Client: Which surface does this nanobody cover on its target, an ABM domain-containing protein from Kribbella?

Consultant: It covers a helix, a neighbouring strand and loop, and an acidic patch on another helix. All structures and binding changes here are computed, not measured.

The target is: METFEVRIAGFADVDEALAMQETVARVLCPEQEHNGPCEVPWGFSVDGPDQLVLGIYATAEKAASVVEDVRPAVEPREVTLMNGTPGRFDELADQYRIEHPAR

The starting nanobody is: QVQLQESGGGLVQAGGSLRLSCAASGRTKSIFGMGWFRQAPGKEREFVAAIEWFYGRTYDADSVKGRFAISRDNAKNTVYLQMNSLKPEDTAVYYCAASRLFRPPYAPRSYDYWGQGTQVTVSS

The two are predicted to dock like this:
Amino acid sequence: METFEVRIAGFADVDEALAMQETVARVLCPEQEHNGPCEVPWGFSVDGPDQLVLGIYATAEKAASVVEDVRPAVEPREVTLMNGTPGRFDELADQYRIEHPAR
Amino acid sequence: QVQLQESGGGLVQAGGSLRLSCAASGRTKSIFGMGWFRQAPGKEREFVAAIEWFYGRTYDADSVKGRFAISRDNAKNTVYLQMNSLKPEDTAVYYCAASRLFRPPYAPRSYDYWGQGTQVTVSS
């Protein structure tokens, strides 16, 4: 399991980017309250005034699947998958450990 | 752009209860979650509880699970921390925090805005 970034570009300003969070979150986790926790830890950041960054703690295969699920929901914005930036989403691994205690 | 004001702290005997409030003002429509942290003298700031707006989920630190409950006012940008069965170990300054971003609630870096803190002292 590693941290990946799904970067969504093309926003006019940071407020527009922040407003997209709900749309992306519903792709990843449509009815989390009824179905329990999402399959993978995720969280958002922003990069400059015009990119929304979705961090995910997942396998590479799952990260690719997430990108393909997100892409149609945010059209016509560009979506790129990148390796996680060191230090940006360190808390995702911590969240995974908290929600999946070692036995 | 967002200001947070904590209230409800004070002195209480062990076994007692307090309810903390945190009111947000300013550009509050951008907030997607709020939480509580605490810091005892000589210790790092630690996570206590959080609630997020998107799914309505709440999170509690293991040290307070079953004793503290976070809640949100439906109509207001206010969260509450109900603290029951208080112990001397709960003595700390309690800080309210808020985030524009859906992020894991446990780390202080997940939060963009912080209050100035309210003192809770639990005496034996």

Numbering is sequential along each chain, not an antibody scheme. Replacements are always in the binder, and the parent is the best design so far.

Client: What is the net effect of G56T in CDR2 with Y106H in CDR3?

Consultant: Essentially none is predicted, so the parent stays. Position 56 has no steady contact either way. Y106 rests on target I98, whereas histidine only grazes E91, D94 and Q95, suggesting the tyrosine's contact is dispensable.

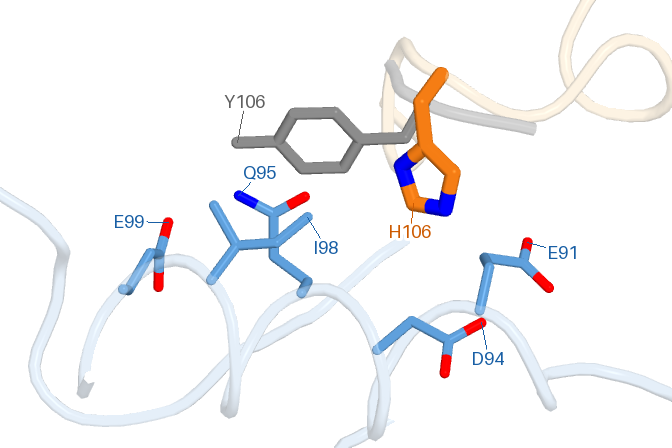
Y106H near target E91, Q95 and I98, with the old side chain gray, the new one orange and target residues blue. In every panel, a dashed line is a polar contact in that particular model; the description keeps to bonds found in a majority of the models.

Client: Do S30L and F32I in CDR1, with F54L in CDR2, compromise recognition?

Consultant: No, predicted recognition improves, and this mutant becomes the parent. L30 reaches target D15, where serine had no steady contact, while I32 gives up phenylalanine's contact with Q21. L54 keeps target E22 and R26 and trades A25 for W42. Leucines may fit this helix better, but no replacement is isolated.

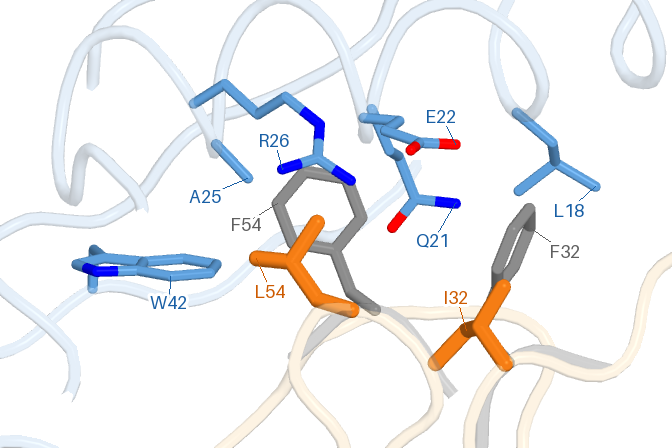
F54L and F32I beside target Q21, E22, R26 and W42.

Client: Should Y55R in CDR2, with R103S and Y106S in CDR3, be avoided?

Consultant: Yes, predicted binding drops sharply, and the mutant cannot be placed reliably. In the parent, Y55 hydrogen-bonds to the backbone of target C29 and E31, R103 forms a salt bridge with E91, and Y106 touches Q95 and I98. Removing them together may leave too few anchors.

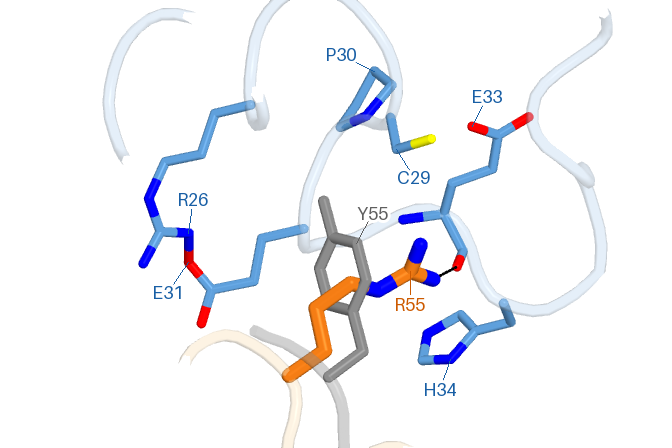
Y55R near target C29, E31 and E33.

Client: What is the net effect of Y59S in CDR2, with R100S, R103F and P104V in CDR3?

Consultant: A large predicted loss, with no trustworthy pose. The parent's Y59 hardly reaches the target, but R100 lies against target L18, and P104 against E91, L92 and Q95. Phenylalanine cannot reproduce R103's salt bridge or its hydrogen bond to the target R88 backbone, one plausible cause.

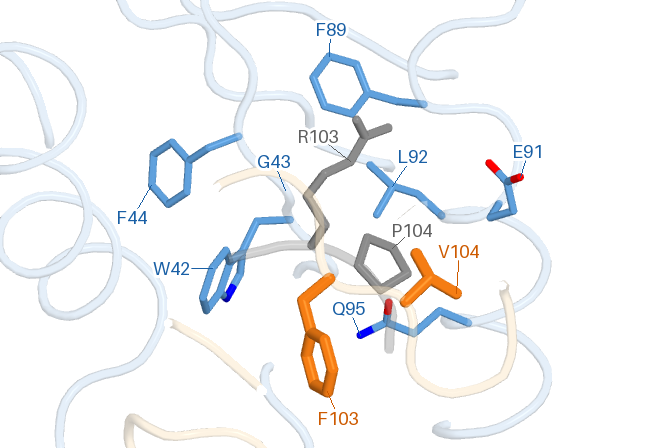
R103F and P104V near target F44, F89, E91 and Q95.

Client: Do R27N in CDR1, Y55E, and F102L and P104H in CDR3 compromise recognition?

Consultant: Yes, severely in the prediction. N27 loses the salt bridge to target D15. E55 pairs with target R26 but abandons C29 and E31, and H104 holds only Q95. L102 preserves phenylalanine's contacts, so the other replacements look more suspect.

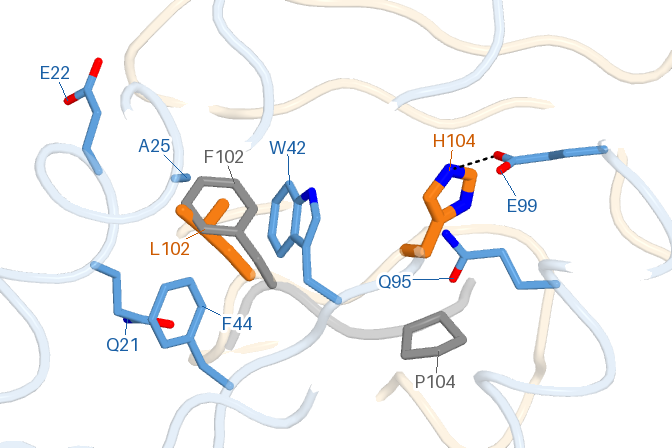
F102L and P104H beside target Q21, W42, F44 and Q95.

Client: Should Y59G, R100S and R103N be avoided?

Consultant: Yes, modelled binding falls. Position 59 has little to lose. S100 keeps the backbone hydrogen bond to target Q21 but loses L18. N103 finds target G43 and the F44 backbone, yet seems too short and lacks the charge to engage R88, F89 and E91 as arginine does.

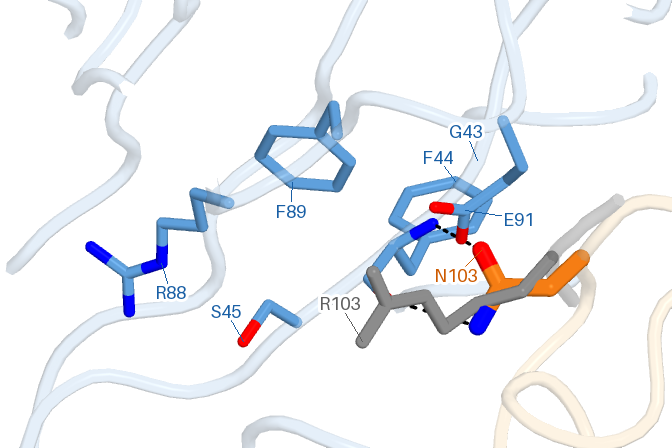
R103N among target G43, F44, R88 and E91.

Client: What is the net effect of Y55W with F102L?

Consultant: A predicted gain, and both are carried forward. W55 exchanges tyrosine's hydrogen bonds for packing against target A25, C29, E33 and W42. L102 still touches target W42 and F44 and keeps its backbone hydrogen bonds to Q21 and F44. The broader tryptophan ring is the likelier contributor, though it is not tested alone.

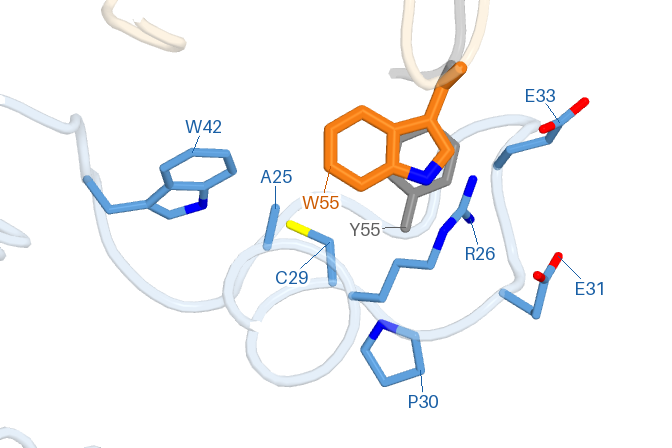
Y55W against target A25, C29, E33 and W42.

Client: Do R100L, P104I and Y106N compromise recognition?

Consultant: Yes, it is predicted to weaken. L100 and I104 keep their predecessors' partners, while N106 lets go of target Q95 and I98. The unchanged R103 also loses target R88 and F89, perhaps because replacing the neighbouring proline with isoleucine reshapes the loop.

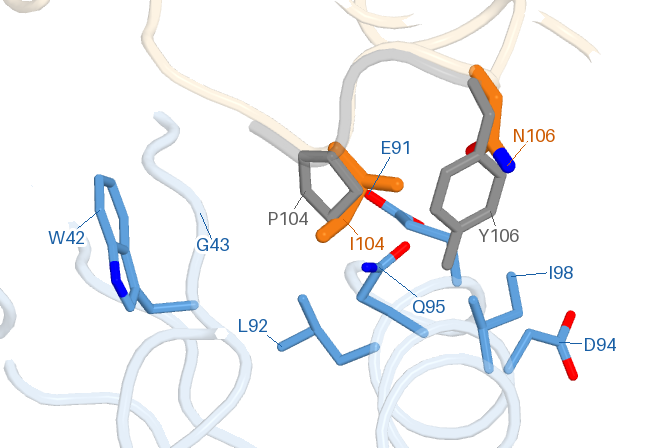
P104I and Y106N near target E91, L92, Q95 and I98.

Client: Should L54I, L102G and Y106D be avoided?

Consultant: Yes, computed binding drops steeply and the pose shifts. G102 has no side chain to pack on target W42 and F44, and its backbone pairs with W42 instead of F44. I54 leaves target E22 for A25, and D106 makes no steady contact. Emptying position 102 plausibly unseats the loop.

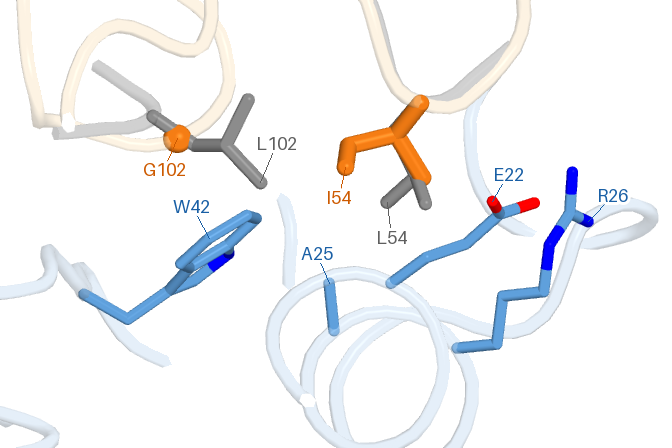
L102G and L54I near target A25, R26 and W42, with the old binder laid onto the new pose.

Client: What is the net effect of R100L, Y106G, R109K and S110N, all in CDR3?

Consultant: No real change is predicted, so the parent stays. L100 keeps target L18 and Q21, and G106 loses Q95 and I98. K109 retains the hydrogen bond to target G87 but drops the salt bridges to D90 and E91, while N110 gains a hydrogen bond to E91, possibly compensating. This tolerance at 100 and 106 points toward P104I in the earlier loss.

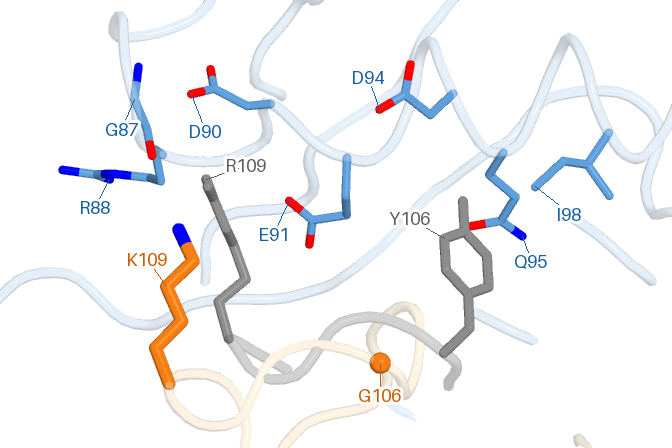
R109K and Y106G near target G87, D90, E91 and Q95.

Client: Do G56D and R57K in CDR2 compromise recognition?

Consultant: No, predicted recognition is about the same, and neither is kept. Neither original residue has a steady contact. D56 adds none, and K57 merely brushes target E33, G36 and P37, as expected at the rim of an interface.

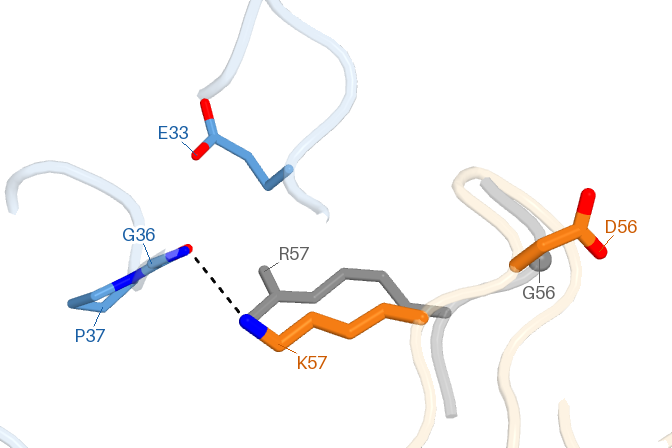
R57K and G56D near target E33, G36 and P37.

Client: Should L54V, with L101E and L102Q in CDR3, be avoided?

Consultant: Yes, predicted binding falls heavily. V54 loses target E22. E101 loses target L18, though it hydrogen-bonds to the V46 backbone, and Q102 keeps leucine's partners. The likely cost is putting polar groups against the greasy patch of target L18, W42 and F44.

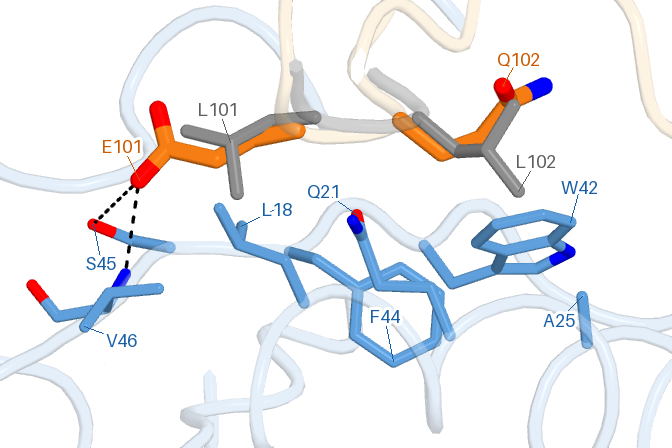
L102Q and L101E against target L18, W42, F44 and V46.

Client: What is the net effect of R100Q with L101M?

Consultant: A predicted loss. Q100 still meets target L18 and Q21, and M101 still meets L18, F44 and S45, so the contacts do not explain it.

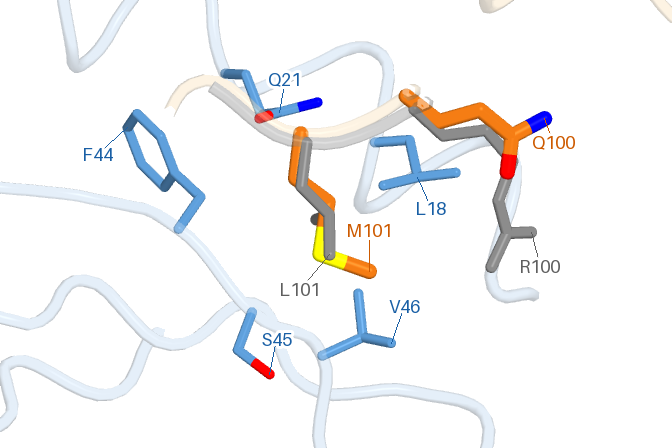
L101M and R100Q beside target L18, Q21, F44 and S45.

Client: Do R57K, with P104N, Y106R and A107L in CDR3, compromise recognition?

Consultant: No, modelled recognition improves, and this mutant is the new parent. The contacts offer little explanation. K57 skims target E33 to N35, N104 touches E91 and Q95 more lightly than proline, and R106 loses Q95 and I98. L107 rests on target E91, as alanine does. Extra positive charge near this acidic helix might help.

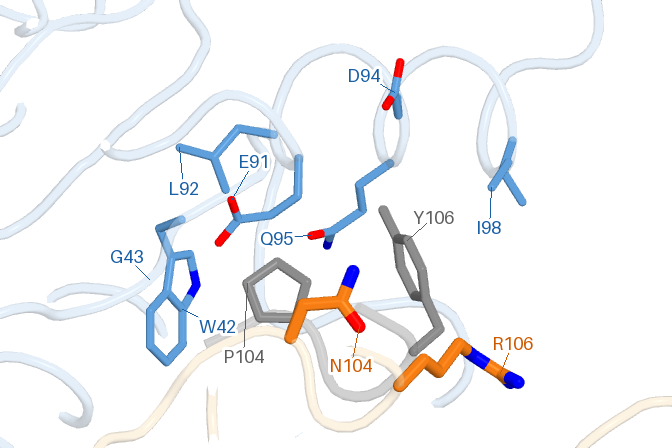
P104N and Y106R near target E91, D94, Q95 and I98.

Client: Should R27I, L54P and R100E be avoided?

Consultant: Yes, binding is predicted to drop. I27 forfeits the salt bridge to target D15, and P54 keeps E22 but loses R26. E100 retains arginine's contacts, although its negative charge may suit this acidic target poorly.

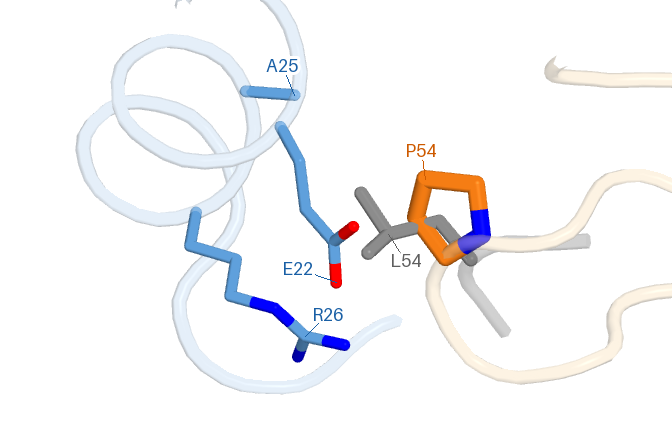
L54P beside target E22, A25 and R26.

Client: What is the net effect of the reversions K57R and N104P?

Consultant: A predicted loss, even though R57 hydrogen-bonds to the target G36 backbone and P104 packs against E91 and L92. Binder R103 swaps target F89 for F44. At least one of K57 and N104 therefore seems useful, perhaps N104, since R57K is neutral alongside G56D.

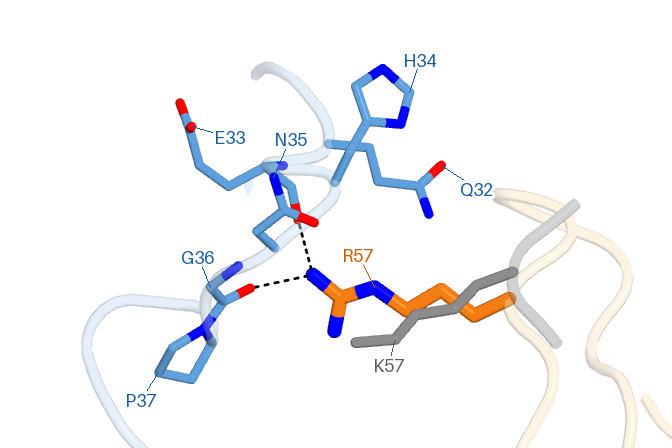
K57R near target E33, N35 and G36.

Client: Which design is best overall?

Consultant: The one carrying S30L, F32I, F54L, Y55W, R57K, F102L, P104N, Y106R and A107L. It is predicted to bind far better than the start, with a confidently modelled interface.

Its sequence is: QVQLQESGGGLVQAGGSLRLSCAASGRTKLIIGMGWFRQAPGKEREFVAAIEWLWGKTYDADSVKGRFAISRDNAKNTVYLQMNSLKPEDTAVYYCAASRLLRNPRLPRSYDYWGQGTQVTVSS

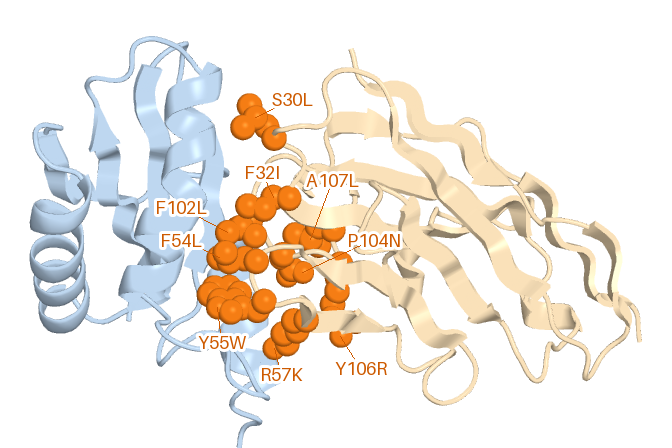
The final complex, with the target pale blue, the binder pale orange and side chains that differ from the start as orange spheres.

Client: So what does this target want from a binder?

Consultant: The predictions favor a hydrophobic centre: binder L101 and L102 on target L18, W42 and F44, with backbone hydrogen bonds from 100 and 102 to Q21 and from 102 to F44. Beside it, they favor leucines at 30 and 54 along the target helix, and tryptophan at 55 against A25, C29 and W42.

At the edges, they favor binder R27 pairing with target D15, and R103 with E91 and the R88 backbone. Binder 56 and 106 look tolerant, while 104 is sensitive, with asparagine in the best design.

They disfavor mutants with polar residues at 101 or 102, glycine at 102, charge at 55, or no arginine at 27 or 103. Since replacements come in groups, these single-position preferences remain inferences.